Target, an arsenate reductase family protein from Lactococcus: MIDIYYRNGCTSSKKVLEYFERYGIAYHTHQVKQMTREKIYRALYLTDNGFDDLIKHNGNEQNEYHKEALNNMTVSSAIHYLQLHTEMIKTPIVISESQLLVGYNEEEIRQFIPRVKRSFIE

Starting binder, a nanobody: QLQLVESGGGLVQAGGSLRLSCTASGSPFLIGWFRQGPGKEREFVAYIVTSEGITYYADSVKGRFTISRDNAKNTLYLQMNSLKSEDTAVYYCAAWDSPSARYRVWGKGTRVTVSS

Predicted complex (target, then binder):
């Protein structure tokens, strides 16, 4: 099962959804504010750089405040904090049991194409 | 600083079983296993959220592998049953330490070879 956590008005989220529709990839969508503690744990475990891969890095004053708060927390507290402040989460988050993509990336999104189709395309 | 030491790898015939161990020098929050097979990218196997006891498994190992933890020994186990040749890989213990939540810590790995 592939879950896509999106935000209204997010161009990268739209690109991912259009890609999945184009290739007939099954998925369920959720607004990012619905992201559960369990999904944050899985995303964190699958990332290479931890919370830095999951959060926005723009110069927005609110996001910078949240980043400073996170730097002083334990992992458990940081996960709870993200659930309270989902505006800081980078979208889309595309996640399965073993795969993660945060944002739109034309090369990495190919990991979600079914193996049968990938073998044919290769 | 959190350090992870794996053990228990070896050669085993298909259909057999093997138990991997990972001893941690600290109290990690999120600890589990990745593996990297010949010519493949490293992939997730299983992990535990230690404070909650919640476990997660990759589809490819679900029902065959069991992850568990002995808190008294600060040791993580991966019981691997019904082994297949595609389970051949270097298995890595990996953890997110509470004081260093921003960076994942890796062990050096232990090799598992499943012969047919």
């Amino acid at each position: 099962m592939i879950d896509i956590y999106y935000r209204n008005g997010c161009t990268s989220s739209k690109k991912v959804l259009e890609y999945f529709e184009r290739y007939g990839i099954a998925y369920h969508t959720h607004q990012v504010k619905q992201m559960t503690r369990e999904k944050i744990y899985r995303a964190l475990y699958l990332t290479d750089n931890g919370f830095d891969d999951l959060i926005k890095h723009n110069g927005n004053e609110q996001n910078e405040y949240h980043k400073e708060a996170l730097n002083n927390m334990t992992v458990s507290s940081a996960i709870h904090y993200l659930q309270l402040h989902t505006e800081m989460i980078k979208t889309p988050i595309v996640i399965s049991e073993s795969q993660l993509l945060v944002g739109y990336n034309e090369e990495e999104i190919r990991q979600f194409i079914p193996r049968v189709k990938r073998s044919f395309i290769e | 600083q959190l350090q992870l030491v794996e053990s228990g790898g070896g050669l085993v015939q298909a259909g057999g079983s093997l138990r991997l161990s990972c001893t941690a020098s600290g109290s990690p929050f999120l600890i589990g296993w990745f593996r990297q097979g010949p010519g493949k990218e490293r992939e997730f196997v299983a992990y535990i959220v230690t404070s909650e006891g919640i476990t997660y498994y990759a589809d490819s190992v679900k029902g065959r592998f069991t992850i568990s933890r002995d808190n008294a020994k600060n040791t993580l186990y991966l019981q691997m049953n019904s082994l297949k040749s595609e389970d051949t890989a270097v298995y890595y213990c990996a953890a997110w330490d509470s004081p260093s939540a921003r960076y994942r810590v890796w062990g050096k790995g232990t090799r598992v070879t499943v012969s047919s």

The site spans the target's helical residues between Arg37 and Leu46, the adjoining loop from Thr47 to Gly50, a helical patch around Val75 and a loop at Glu97. In the starting complex, binder Phe29 and Val49 rest against target Tyr41, while binder Leu30, Phe34, Phe44 and Tyr47 gather around target Tyr45. Numbering runs sequentially along each chain and follows no antibody scheme. Every structure, and every gain or loss in binding, is computed rather than measured.

Would swapping the starting design for the E52N candidate improve our hit against the target?

Prediction: No, a setback. Binder Glu52 forms a salt bridge with target Arg37 and both hydrogen-bonds to and rests against target Tyr41. Asparagine is shorter and uncharged, so it plausibly cannot keep that pairing, though the candidate's placement is too uncertain to tell. The starting design remains the current lead.

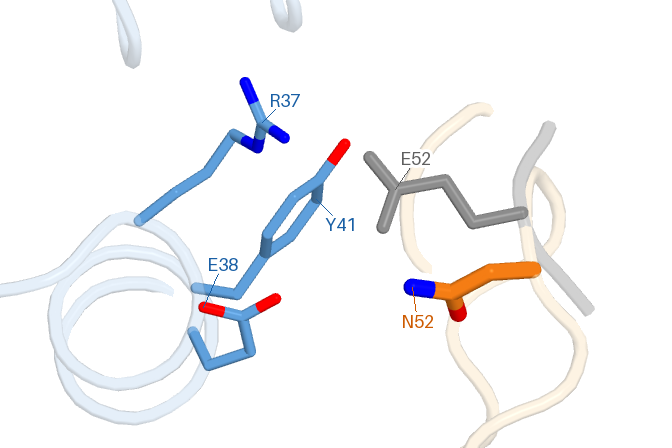
E52N beside target Arg37, Glu38 and Tyr41, with the old side chain gray, the new one orange and target residues blue. Each close-up shows one of several predicted models, with close polar atoms joined by dashes; the discussion ignores those that don't recur across predictions.

How would binding to the target shift if the binder took on W96I/Y103R?

Prediction: It would probably strengthen. Binder Trp96 lies against target Leu44 and Gly50 and hydrogen-bonds to the Leu44 backbone; the smaller Ile96 keeps only the Leu44 packing. Binder Arg103 reaches target Asn49, where tyrosine has no lasting contact, and the backbone of binder Ala94 gains a hydrogen bond to target Tyr45. Either mutation could be responsible, and both carry forward.

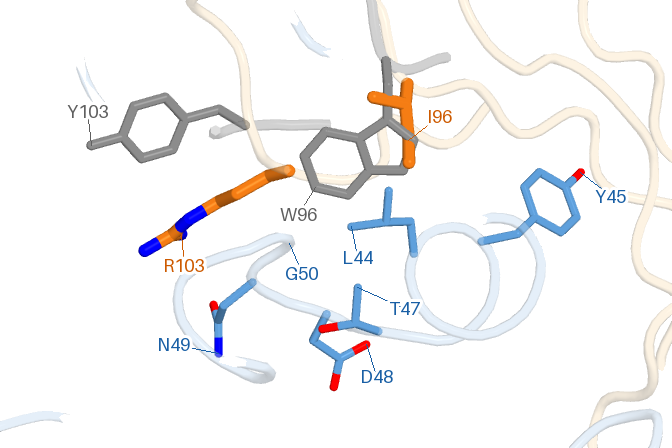
W96I/Y103R with target Leu44, Tyr45 and the Thr47 to Gly50 loop.

Is the I96R/S100G candidate a weaker or stronger partner for the target?

Prediction: Weaker, it appears. Binder Arg96 trades isoleucine's nonpolar contact for hydrogen bonds to the target backbone at Leu44, Thr47 and Asp48, while position 100 stays unengaged. Binder Phe29 loses target Ser76 and Ile79, and the bond from binder Ala94 disappears. The new bonds may not repay these losses, and neither mutation is kept.

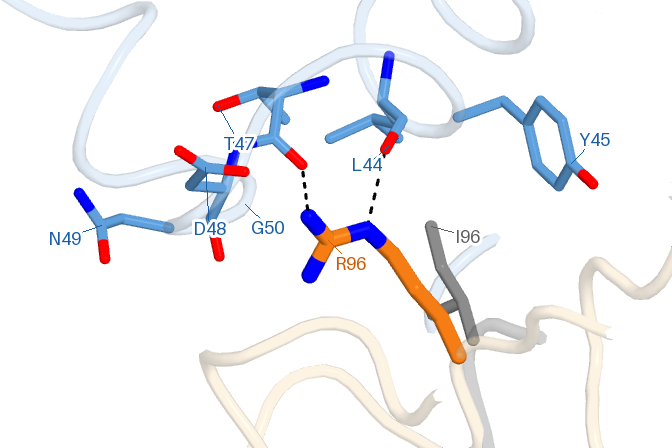
I96R with target Leu44, Tyr45 and the Thr47 to Gly50 loop.

What happens to binding of the target when the binder carries D97A?

Prediction: Binding probably deteriorates. Neither aspartate nor alanine at binder position 97 holds a stable target contact, which suggests an indirect effect through loop shape. Binder Arg102 gains a salt bridge with target Asp52 but loses its bond to the Leu70 backbone, and binder Phe29 slips off target Ser76 and Ile79. The current lead stands.

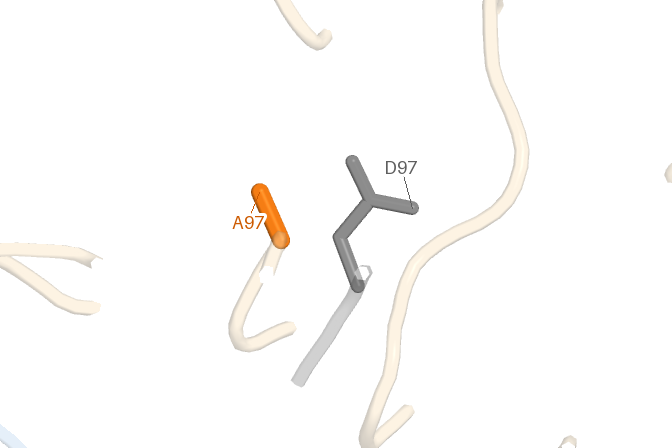
D97A, with no target residue near enough to draw.

Would replacing the current lead with the G32S/V49F candidate give us a better hit?

Prediction: No, a large setback. The backbone of binder Gly32 hydrogen-bonds to target Tyr45, and binder Val49 sits against target Tyr41. Both mutations add bulk and may crowd these tyrosines, but the candidate has no reliable modelled arrangement to confirm this. Both are dropped.

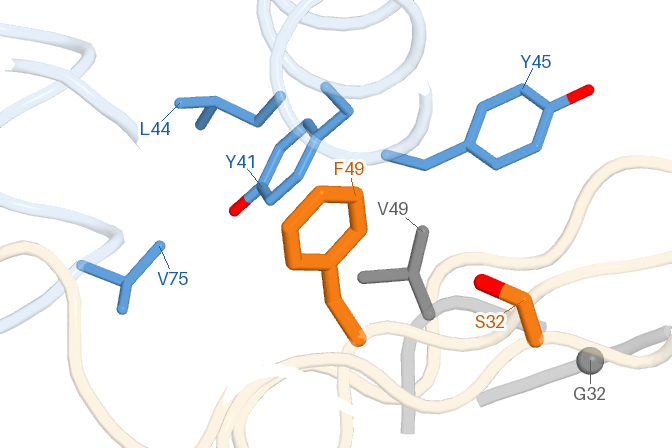
G32S/V49F with target Tyr41, Leu44, Tyr45 and Val75.

How would binding shift if the binder took on S100D/R102K?

Prediction: It would probably strengthen. Binder Arg102 lies against target Phe51 and bonds to the backbones of Gly50 and Leu70, whereas Lys102 only brushes target Asn49, Gly50, Asp52 and Asn71. Binder Asp100 replaces an unengaged serine and grazes target Asn71. Elsewhere, binder Tyr47 gains a hydrogen bond to target Arg42, while binder Ala94 loses its bond. These contacts do not clearly explain the gain. Both mutations join the current lead.

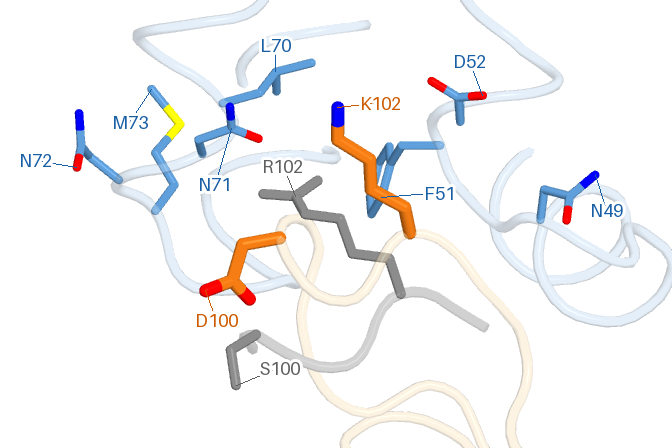
S100D/R102K with target Asn49, Phe51, Asp52 and Leu70 to Met73.

Is the T50V/D97A candidate a weaker or stronger partner for the target?

Prediction: Stronger, it appears. Binder position 50 has no lasting target contact before or after, and position 97 only skims target Val75. Binder Tyr56 gains packing and a hydrogen bond with target Arg42, while binder Phe44 shifts from target Arg42 and Glu97 to Leu46. Since D97A alone is unfavorable in the earlier lead, the gain may reflect T50V, the pairing or the altered loop. Both carry forward.

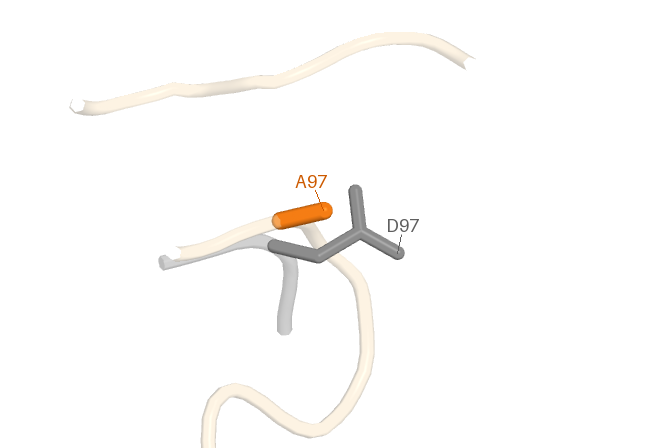
D97A, with no target residue within drawing range.

What happens to binding when the binder carries F29L/Y47V?

Prediction: Binding probably deteriorates sharply. Binder Phe29 spans target Tyr41, Val75, Ser76 and Ile79. Binder Tyr47 covers target Tyr41, Arg42 and Tyr45 and bonds to the Arg42 backbone. The candidate cannot be placed with confidence, but smaller aliphatic side chains would plausibly leave gaps, and valine lacks tyrosine's hydroxyl. Neither mutation is kept.

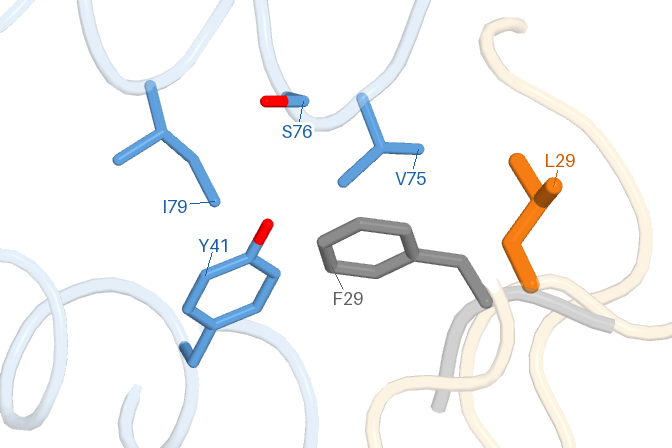
F29L with target Tyr41, Val75, Ser76 and Ile79.

Would swapping the current lead for the I54S/D100N candidate improve our hit?

Prediction: No, a large setback. Binder Ile54 grazes target Glu38 and serine loses that touch, while binder Asn100 picks up a faint contact with target Asn71. Farther away, binder Phe29 loses target Ser76 and binder Leu30 loses target Tyr41, though other contacts form. The small local changes do not explain so large a drop. The current lead stands.

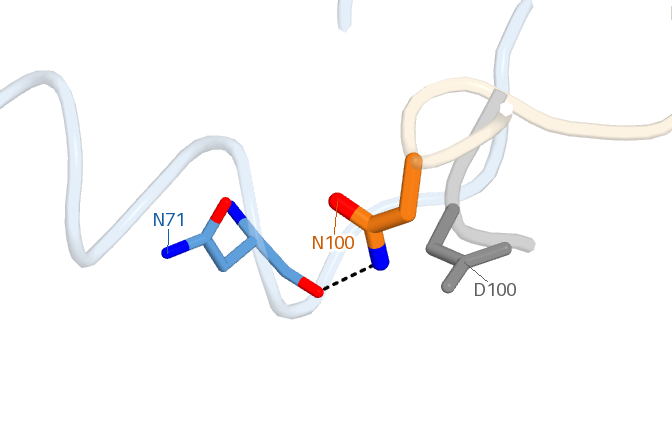
D100N beside target Asn71.

How would binding to the target shift with Y47W/Y56N?

Prediction: It would likely weaken greatly. Both binder tyrosines lie against target Arg42 and hydrogen-bond to it, and Tyr56 also meets target Glu97. Tryptophan may be too bulky and asparagine too short to preserve this arrangement, although no trustworthy placement emerges to show the new contacts. Both mutations are dropped.

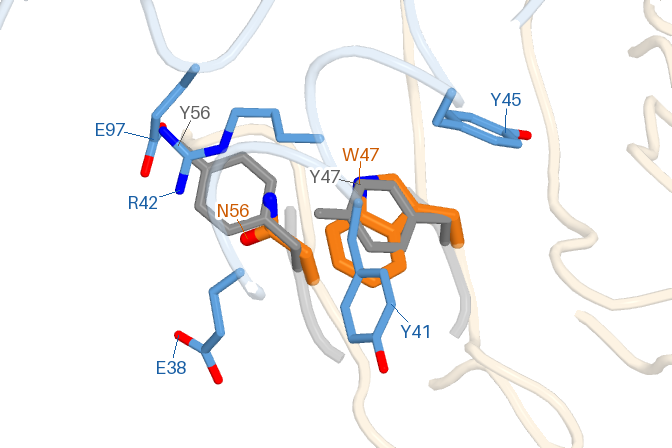
Y47W/Y56N with target Glu38, Tyr41, Arg42, Tyr45 and Glu97.

Is the A94W/K102R candidate a weaker or stronger partner?

Prediction: Much weaker, it appears. In the current lead, the backbones of binder Ala94 and Lys102 hydrogen-bond to target Tyr45 and Gly50, respectively. The candidate's own contacts are uncertain. Earlier leads accommodate Arg102, so crowding by tryptophan is the likelier cause, though it is not tested alone. Neither mutation carries forward.

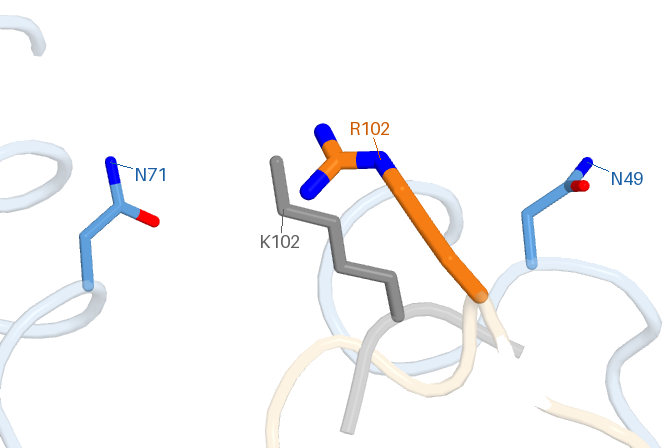
K102R with target Asn49 and Asn71.

What happens to binding of the target when the binder carries V49M/K102L?

Prediction: Binding probably deteriorates severely. Methionine lengthens the compact binder side chain that meets target Tyr41, and leucine removes a charge where the binder backbone bonds to target Gly50. Either could disturb the fit, but the modelled complex is too uncertain to say. The current lead is unchanged.

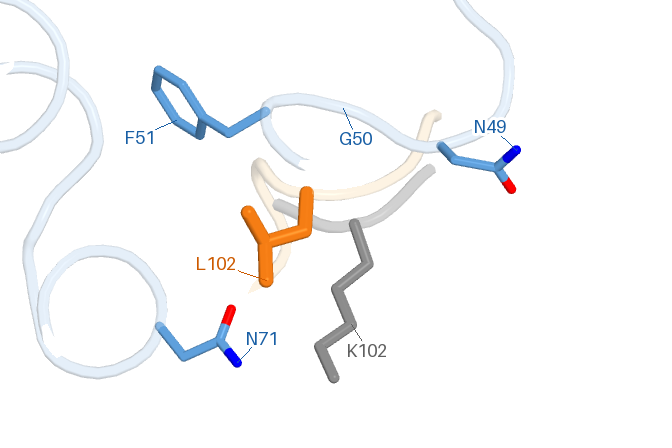
K102L with target Asn49, Gly50, Phe51 and Asn71.

Would trading the current lead for the F29H/G32A candidate improve our hit?

Prediction: No, a large setback. Of the patch that phenylalanine covers, the more polar binder His29 keeps only target Val75. Binder Ala32 presses against target Tyr45 in place of glycine's backbone bond, and binder Trp33, Phe34 and Phe44 lose contacts with that tyrosine. Even an added methyl group may disrupt its seating, though the histidine could share the blame. Both are dropped.

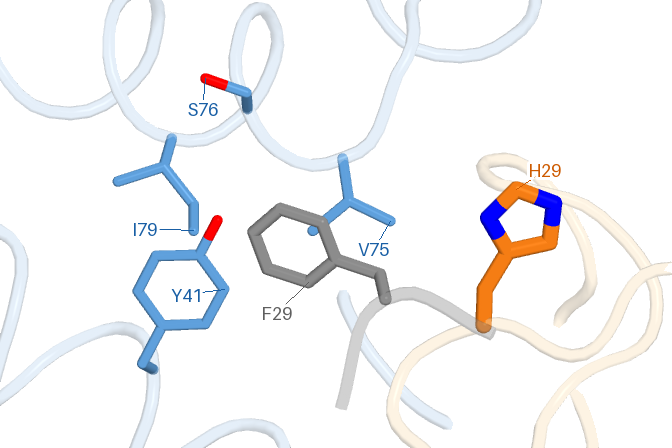
F29H with target Tyr41, Val75, Ser76 and Ile79.

How would binding shift if the binder took on F29S/R103Q?

Prediction: It would likely weaken. Binder Ser29 retains target Val75 but gives up Tyr41, Ser76 and Ile79. Binder Gln103, like arginine, only brushes the target's Asp48 loop, and the backbone bond from binder Lys102 to target Gly50 disappears. Lost aromatic packing is a plausible cause, and neither mutation is kept.

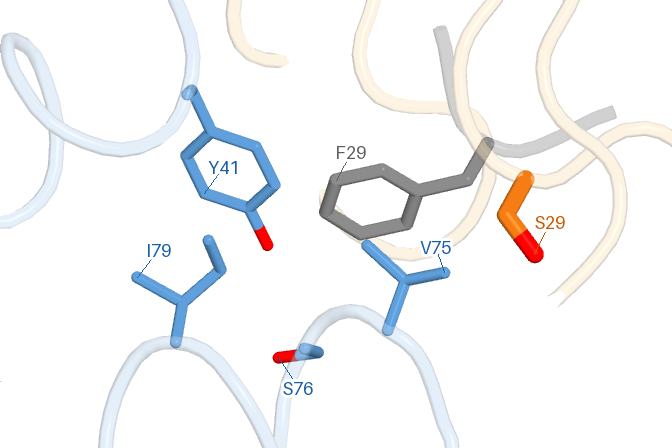
F29S with target Tyr41, Val75, Ser76 and Ile79.

Is the G32L candidate a weaker or stronger partner for the target?

Prediction: Far weaker, it appears. Binder Gly32 bonds through its backbone to target Tyr45, and with leucine there the binder finds no dependable placement. Together with the serine and alanine candidates, this single mutation suggests that position 32 has no room for a side chain. Glycine stays.

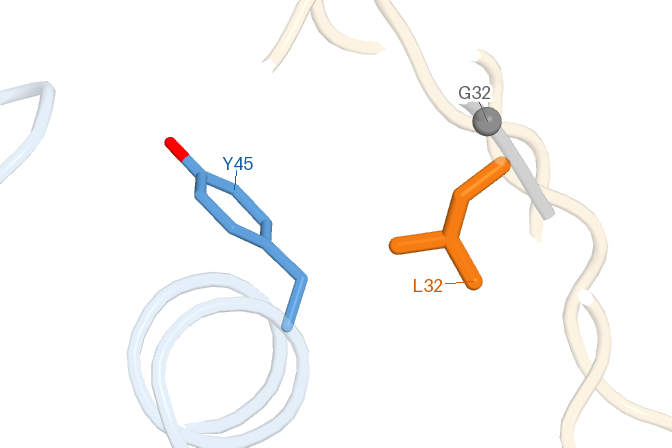
G32L beside target Tyr45.

What happens to binding when the binder carries P99Y?

Prediction: Binding probably improves. Binder Pro99 lightly touches target Met73 and Thr74, and Tyr99 just as lightly touches Met73 and Val75. The gains lie nearby: binder Ser98 forms a backbone-to-backbone bond with target Val75, binder Ala101 settles against target Leu44, and binder Arg104 bonds to the backbone of target Leu46. Removing proline's rigid ring may let the loop fit more closely. The mutation is kept.

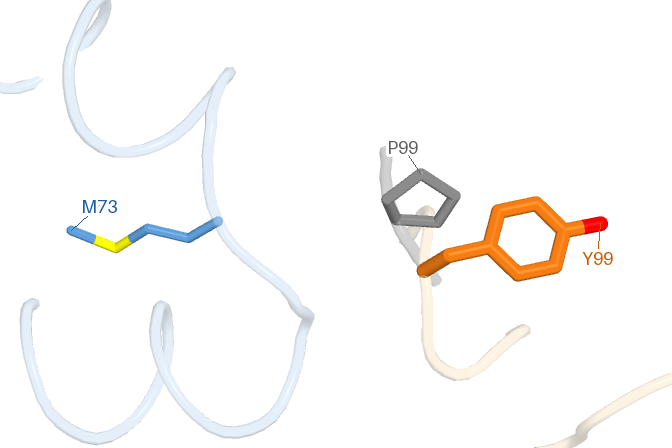
P99Y beside target Met73.

The best design overall carries T50V/W96I/D97A/P99Y/S100D/R102K/Y103R and is predicted to bind far better than the start, with a confidently modelled interface.

Final sequence: QLQLVESGGGLVQAGGSLRLSCTASGSPFLIGWFRQGPGKEREFVAYIVVSEGITYYADSVKGRFTISRDNAKNTLYLQMNSLKSEDTAVYYCAAIASYDAKRRVWGKGTRVTVSS

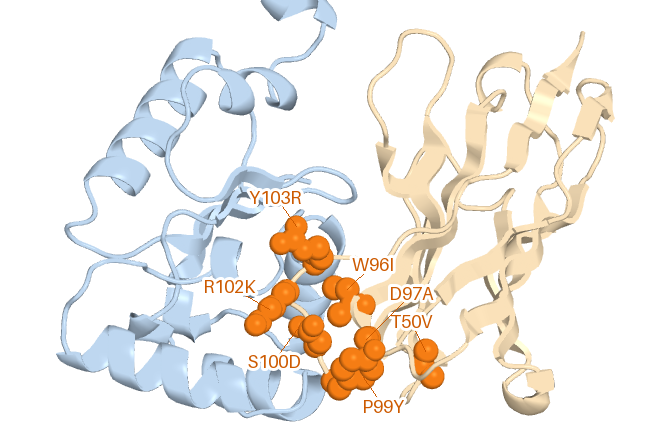
The final complex, with the target pale blue, the binder pale orange and side chains that differ from the start as orange spheres.

The predictions favor a binder that surrounds target Tyr41 and Tyr45 with closely fitted nonpolar and aromatic side chains. On the binder, that means Phe29 bridging to the target's Val75 patch, Leu30, Phe34 and Phe44 around target Tyr45, and glycine at 32. Compact residues at binder positions 49 and 94, and tyrosines at 47 and 56 beside target Arg42, also appear preferred, though that evidence comes from paired mutations. Complementary charges link binder Glu52 to target Arg37 and binder Arg104 to target Asp48.

The binder loop from 96 to 103 offers the most room for change. There the predictions favor a combination that includes nonpolar Ile96, tyrosine in place of Pro99, and backbone hydrogen bonds to target Gly50 and Val75. They disfavor adding bulk beside the target's central tyrosines, replacing binder Phe29 with smaller or more polar residues, exchanging binder Glu52 for a shorter neutral residue, and gaining polar contacts at the expense of existing packing.